# Reading the interface of a minibinder for β-hydroxyacyl-ACP dehydratase

The starting design is a helical minibinder of 71 residues, set against β-hydroxyacyl-ACP dehydratase, an enzyme of bacterial fatty acid synthesis.

Target sequence: MSAHLALQSGNADPVDVRRIDVKSLIPHREPFLLVDALGAYLPGESLDAVKAVSRAEPWFQGHFPDFPVMPGVLVTEALAQTCAMFMALEARRAASPPDPDDIYILLRTEVRNTRPVFPGTLLQLRVDVDERLGEFVHFKVLASQGGKSCVRGRLTVGKASKSKLEQ

Starting binder sequence: SKEEKFRKMLREAREILSEETYKEAERLFKKLFKLADEGKDKEAKQAKIEITDFFLKHGLIEYASLMVEQM

The two are predicted to dock like this:
């Protein structure tokens, strides 16, 4: 069976990206690592990911005590992290692992919050390349829960230098 | 105007960047202005991408974001 067919059957190739430790792709760590696992990866095109939305996460204590809901800005952050993971996967395929000095920066957000995200189930994360432009990428993004859109829109993510940002 | 915004960016970049790095910024902006004056919209877009990449490379995130807005 060809690798092309396995990739086209959705989440059928666990050896490639489903077994990748997401911490190997981006520097984010708990409690600000908001992607738990990868799903389907279509090189040059798209990445699926998931986040388990647990009531134990620290923001639910304050947002809101009587009505726990994941802040929309954090759903957008999870989508941005998924975009960065996509860019890291692309970099691995192109040559060698990215330079440790590389960091992915969110340059622009254009999103709509369409439904609340509740704890107790999975948040599905999907990013699609809209246009790749040098060291930055326009993404079309979607976060959904139970098959219904919660956040959708566009993010622009660029690759920058950590050492230059520190100056 | 768009040109006025770009000239402001270049002027501000002079105050932030080393002389050597500023010369590269100046070269990239002069290229953009020339292509825009010639009505070469596709090439002007590519020049804006190069400027955005330059700003990202040098950690000037605000200017990279402003360039993205002007595309």

Every structure and outcome here comes from a computer model, plausible but untested by experiment.

The binder lays its third and fourth helices across several target strands. From helix 3, Lys45 forms a salt bridge with the target's Glu131, Ile49 covers Leu133 and Phe136, and Thr52 touches Phe136. Binder Asp53 meets the target's Gly134–Glu135 loop, hydrogen bonding to the Glu135 backbone, while binder Leu56 rests against Leu107, Glu135, Phe136 and Gly158.

From helix 4, Ile61 reaches the target's Ile105 and Leu165, Ser65 hydrogen bonds to the Leu107 backbone, and Val68 lies against Phe136 and Thr156. The binder's terminal Met71 also touches Phe136.

All edits are to the binder. Each design is built from and compared with the reference, the best design so far.

## Helix 4 and its neighbours on the target strands

Design 1 changes serine 65 to lysine and comes out far ahead in the prediction. The serine's hydrogen bond to the target's Leu107 backbone gives way to packing against that residue, which lysine's long hydrocarbon stem may suit better. Elsewhere, binder Val68 gains contact with Arg108, and binder Ile61 leaves Ile105. This design becomes the reference.

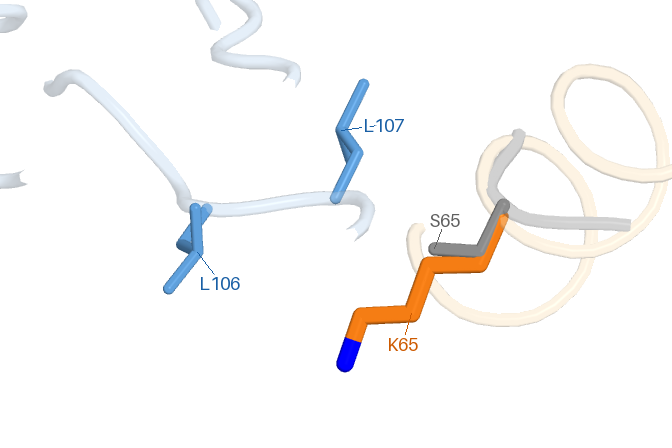
Serine 65 to lysine near the target's Leu106 and Leu107, with the old side chain gray, the new one orange and target residues blue. These views use one predicted model apiece and draw its polar contacts as dashes; the text counts only contacts that most of the models share.

Design 2 combines lysine 45 to glutamine, alanine 64 to glycine, valine 68 to glutamate and methionine 71 to valine. It falls far behind, and the model cannot place it reliably. Glutamine lacks the charge that paired with the target's Glu131, glycine tends to loosen helices, and glutamate brings charge where valine met the target's Phe136. Any of these could contribute.

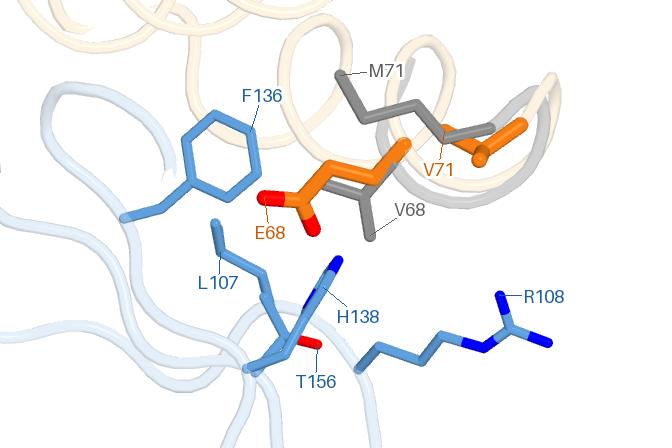
Valine 68 to glutamate and methionine 71 to valine, overlaid on the reference pose near the target's Leu107, Arg108, Phe136, His138 and Thr156.

Design 3, with isoleucine 61 to valine and methionine 71 to histidine, comes out behind. Position 61 still touches the target's Leu165, and position 71 still touches Phe136. A smaller residue at one site or a more polar one at the other may cover these surfaces less well, but the contacts do not settle it.

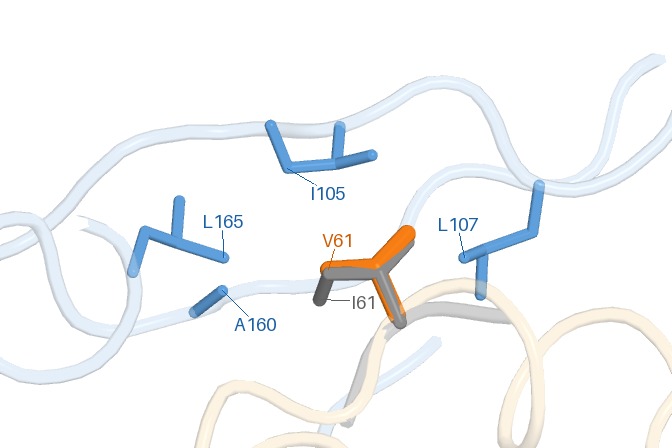
Isoleucine 61 to valine beside the target's Ile105, Leu107, Ala160 and Leu165.

## The middle of the interface and its surroundings

Changing leucine 56 to phenylalanine puts design 4 far behind, with no dependable binding position. Leucine sat among the target's Leu107, Glu135 and Phe136. An aromatic ring is also hydrophobic, but is probably too broad and rigid for that space.

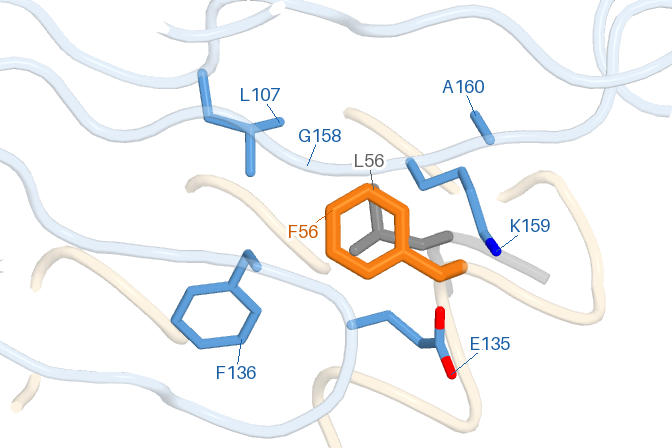
Leucine 56 to phenylalanine among the target's Leu107, Glu135, Phe136, Gly158, Lys159 and Ala160.

Design 5 changes isoleucine 16 to lysine and comes out about level. Neither side chain at this helix 1 position makes lasting contact with the target, which may be why so different a residue is tolerated. The reference stays.

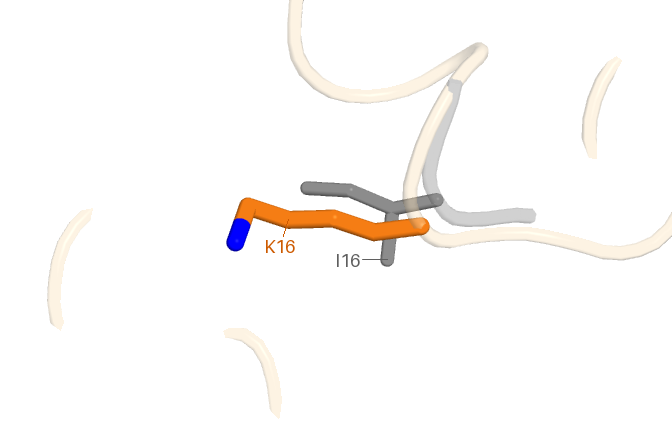
Isoleucine 16 to lysine, with no target residue near enough to draw.

With isoleucine 61 to tyrosine and glutamate 69 to tyrosine, design 6 lands far behind in the prediction. Tyr61 keeps the target's Leu165, adds Ile105 and Ala160, and hydrogen bonds to the Ser161 backbone. Tyr69 reaches the target's Arg108, whereas the glutamate had no stable partner. These additions do not explain the loss: a richer set of contacts need not mean a better design.

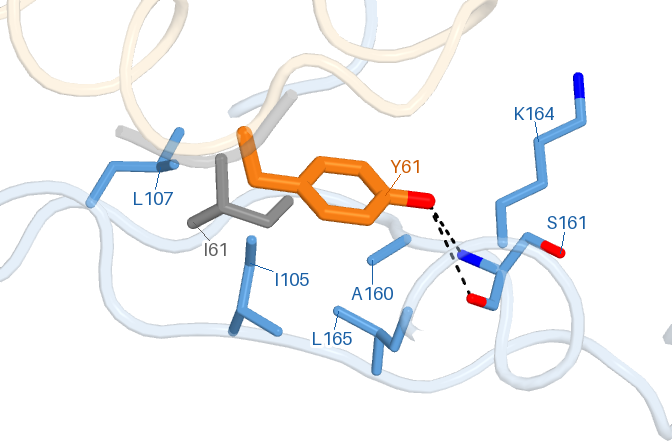
Isoleucine 61 to tyrosine near the target's Ile105, Leu107, Ala160, Ser161, Lys164 and Leu165.

Design 7 takes leucine 56 to methionine and also trails by a wide margin. Methionine keeps the target's Leu107 but trades Glu135 and Phe136 for Gly158 and Ala160. Together with the phenylalanine result, this suggests that the site needs leucine's compact, branched shape as well as its hydrophobicity.

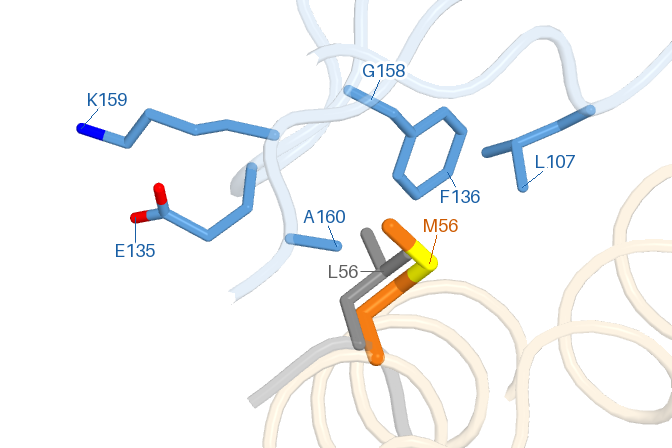
Leucine 56 to methionine among the target's Leu107, Glu135, Phe136, Gly158, Lys159 and Ala160.

## Helix 3 along the target's Glu131–Phe136 stretch

Design 8 pairs lysine 45 to leucine with aspartate 53 to serine, and comes out far behind. Leucine cannot form the salt bridge to the target's Glu131. Serine still touches Glu135 but loses the backbone hydrogen bond and the contact with Gly134, and binder Val68 slips off Phe136. Both polar anchors of helix 3 go at once, so their shares of the loss are unknown.

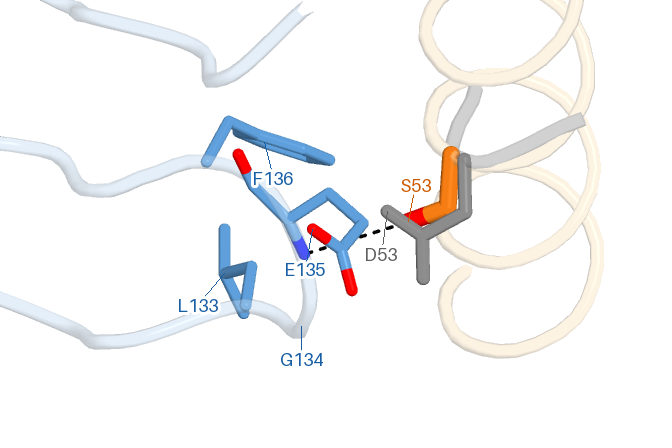
Aspartate 53 to serine beside the target's Leu133, Gly134, Glu135 and Phe136.

Design 9 carries isoleucine 49 to tyrosine, aspartate 53 to proline, alanine 64 to leucine and methionine 71 to phenylalanine. The prediction puts it far behind and leaves its placement uncertain. Proline may disrupt helix 3 where it meets the target loop, and the larger side chains could crowd the target's Leu133, Leu107 and Phe136.

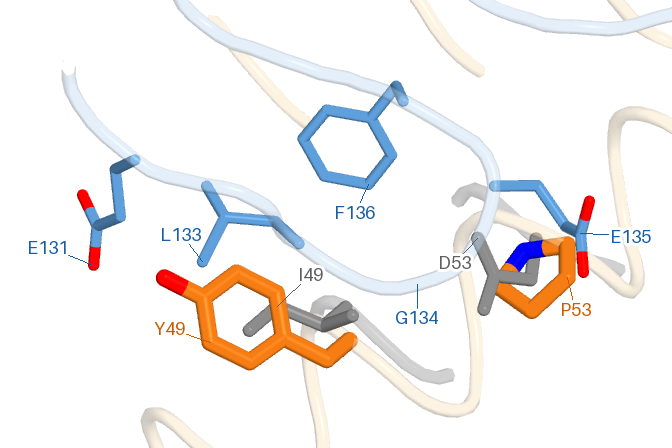
Isoleucine 49 to tyrosine and aspartate 53 to proline, superimposed on the reference pose by the target's Glu131 and Leu133–Phe136.

Aspartate 53 to glutamate leaves design 10 behind the reference. The charge and the hydrogen bond to the target's Glu135 backbone remain, but contact with Gly134 disappears. The extra methylene group may make the side chain too long to sit snugly against this loop.

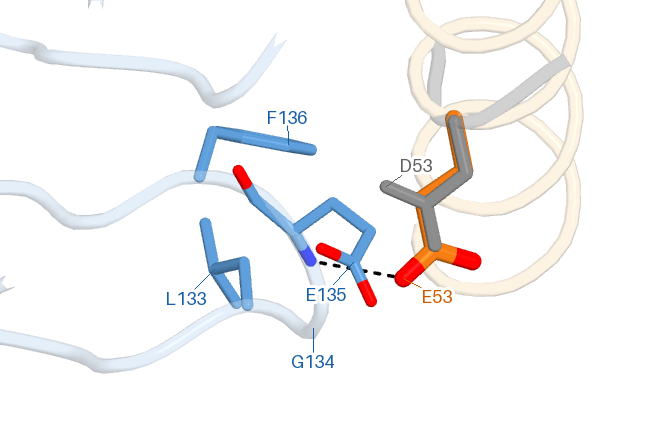
Aspartate 53 to glutamate against the target's Leu133–Phe136 segment.

Design 11 changes lysine 45 to arginine and aspartate 53 to asparagine. It comes out ahead and becomes the reference. Arginine preserves the salt bridge with the target's Glu131. Asparagine hydrogen bonds to the backbone at both Leu133 and Glu135, and now leans on Phe136 instead of Gly134 and Glu135. Binder Val68 also gains a backbone hydrogen bond to Arg108.

Asparagine matches aspartate in length, but can donate hydrogen bonds and brings no negative charge to an acidic region. That is a plausible advantage, although the arginine may share the credit.

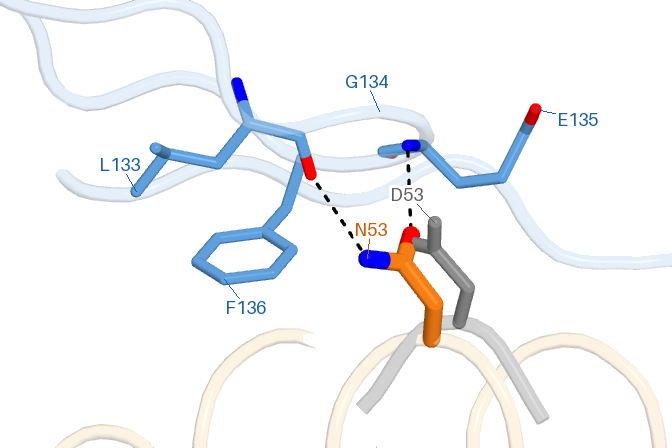
Aspartate 53 to asparagine alongside the target's Leu133, Gly134, Glu135 and Phe136.

Design 12, threonine 52 to valine, roughly ties with the reference and is not kept. These similarly shaped residues both touch the target's Phe136, so the hydroxyl seems dispensable. Meanwhile, binder Asn53 picks up Glu135, Leu56 picks up Gly158, and Val68 loses a contact it had with Leu107.

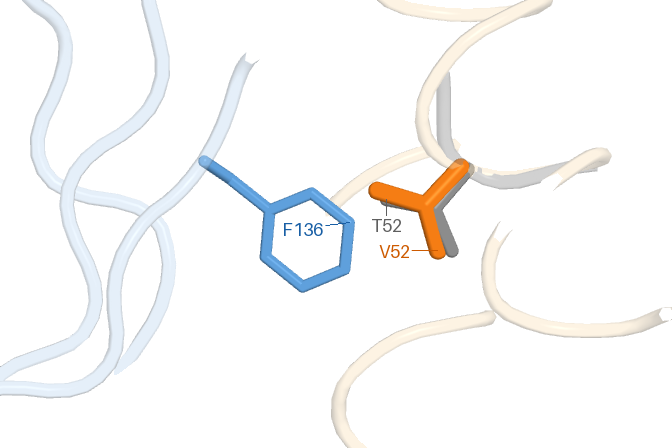
Threonine 52 to valine next to the target's Phe136.

## Both helices around the target's Leu107, Arg108 and Phe136

Design 13 makes the edits valine 68 to alanine and glutamate 69 to arginine, and drops far behind. Valine touched the target's Leu107, Arg108, Phe136 and Thr156, whereas alanine only grazes the first two and lacks the backbone hydrogen bond. Arg69 loses the glutamate's faint contact with Arg108. Lost packing, repulsion between the arginines, or both could be responsible.

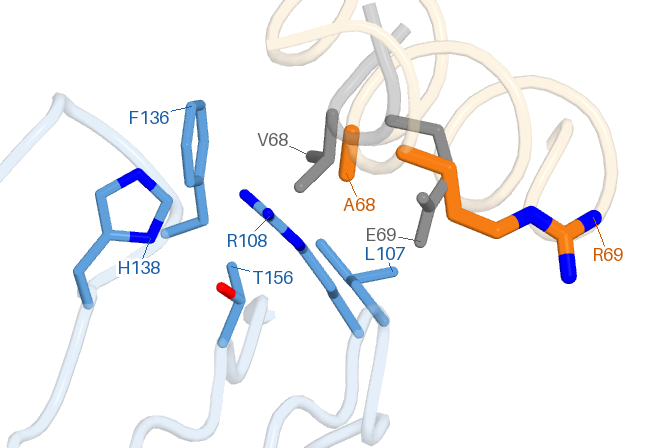
Valine 68 to alanine and glutamate 69 to arginine near the target's Leu107, Arg108, Phe136, His138 and Thr156.

Design 14 brings together arginine 45 to glutamate, asparagine 53 to glutamate, glutamate 69 to tyrosine and methionine 71 to phenylalanine. It comes out far behind, without a trustworthy pose. Helix 3 now presents negative charges to the target's Glu131 and Glu135, so repulsion is a reasonable suspect, though the aromatic edits may matter too.

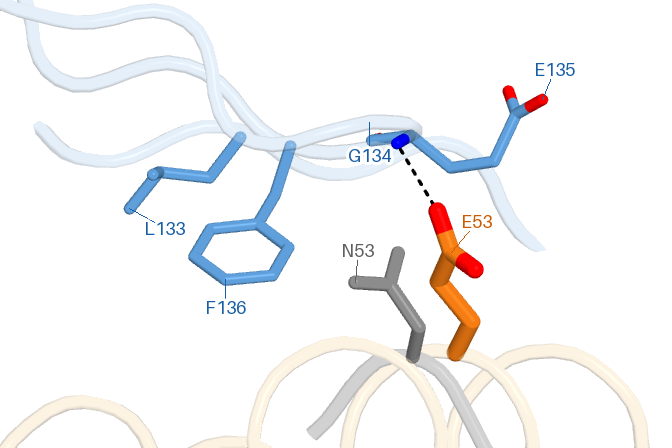
Asparagine 53 to glutamate by the target's Leu133–Phe136 segment.

In design 15, the edits are lysine 57 to alanine, histidine 58 to threonine, valine 68 to alanine and glutamate 69 to leucine. It too ends up far behind, and no convincing complex emerges. Binder Lys57 and His58 only brushed the target's Lys164, whereas Val68 was extensively engaged. Shrinking that valine is a likely contributor, but is again mixed with other edits.

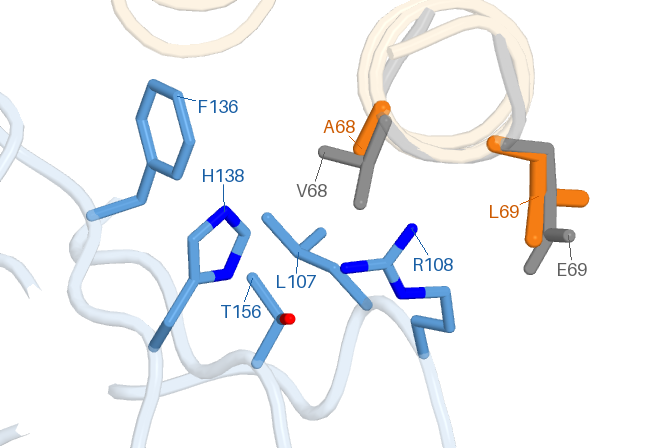
Valine 68 to alanine and glutamate 69 to leucine, placed on the reference pose near the target's Leu107, Arg108, Phe136, His138 and Thr156.

Design 16 combines glutamate 15 to glycine, isoleucine 16 to lysine, threonine 52 to valine and leucine 66 to glutamine. It moves ahead in the prediction and becomes the reference. Of these positions, only 52 steadily touches the target, still at Phe136. The unedited binder Glu69 gains a salt bridge with Arg108, while Val68 loses its backbone hydrogen bond there.

The edits at 16 and 52 each made little difference alone. The gain may come indirectly, through how helix 4 settles, and cannot be assigned to one edit.

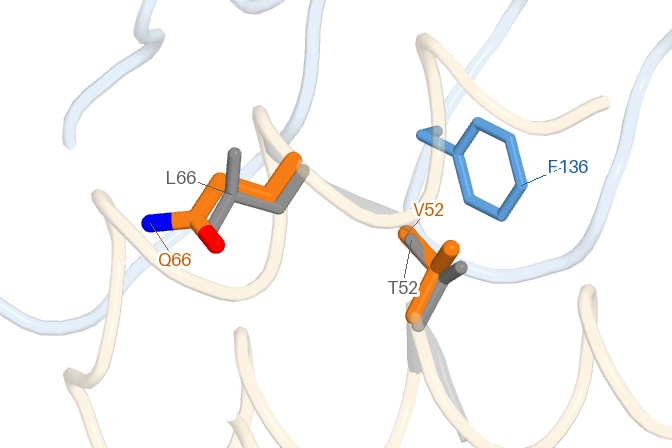
Threonine 52 to valine and leucine 66 to glutamine, with the target's Phe136.

Changing lysine 65 to methionine sets design 17 behind. Both residues lie against the target's Leu107, so the contacts offer no explanation. Since lysine does better than both serine and methionine, its charged tip may matter along with its length.

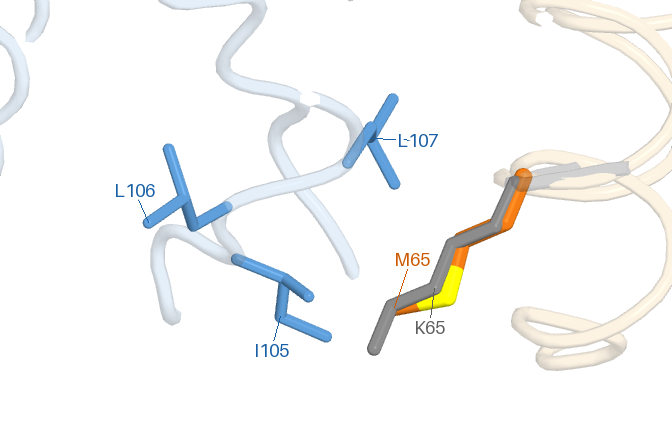
Lysine 65 to methionine beside the target's Ile105, Leu106 and Leu107.

Design 18 has asparagine 53 to histidine, alanine 64 to serine, lysine 65 to phenylalanine and glutamate 69 to tyrosine. It comes out far behind, its position on the target unresolved. Rings replace the amide that bonded to the target loop, the lysine over Leu107 and the charge paired with Arg108, so several causes are possible.

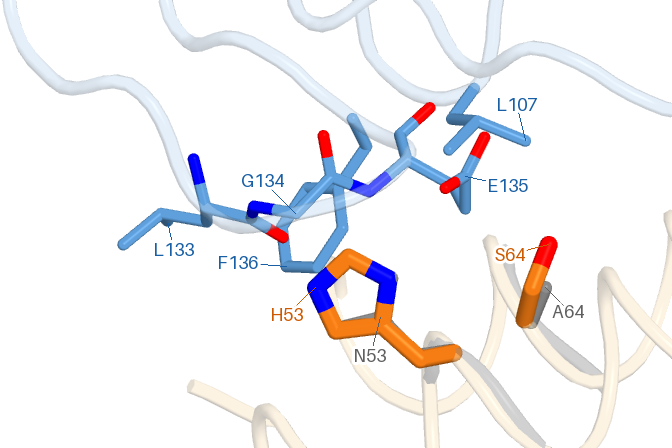
Asparagine 53 to histidine and alanine 64 to serine, overlaid on the reference pose near the target's Leu107 and Leu133–Phe136.

## The interface as a whole

The best overall is design 16, which carries forward the edits of designs 1 and 11 along with its own. It comes out far ahead of the start, with a confidently predicted interface.

Its sequence is: SKEEKFRKMLREARGKLSEETYKEAERLFKKLFKLADEGKDKEARQAKIEIVNFFLKHGLIEYAKQMVEQM

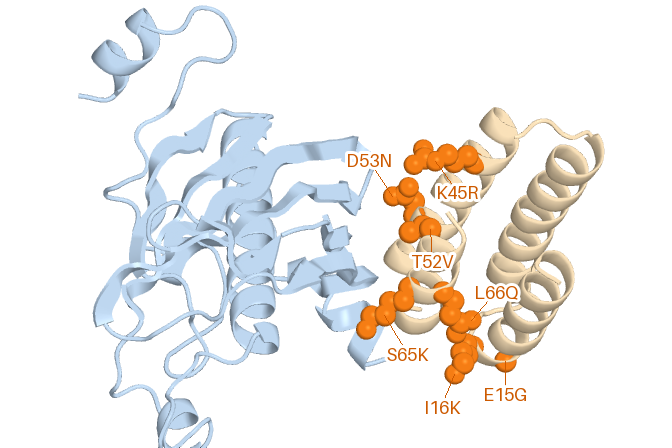
The whole final complex, with the target pale blue, the binder pale orange and side chains that differ from the start as orange spheres.

The predictions favor a closely fitted hydrophobic centre. Binder Ile49, Val52, Leu56, Val68 and Met71 gather around the target's Phe136, while Ile61 covers Ile105 and Leu165. Position 56 is demanding, preferring leucine to both phenylalanine and methionine, whereas 52 accepts threonine or valine. Position 65 does best with lysine lying over the target's Leu107.

Around this centre, the predictions favor matched polar groups: a positive residue at 45 for the target's Glu131, asparagine at 53 for the loop backbone, and glutamate at 69 for Arg108. Support for these, and for keeping valine at 68, comes mostly from combined edits and is less certain. They argue against lengthening residue 53, shrinking or charging 68, removing or reversing the charges at 45 and 69, and adding aromatic bulk to the binding face.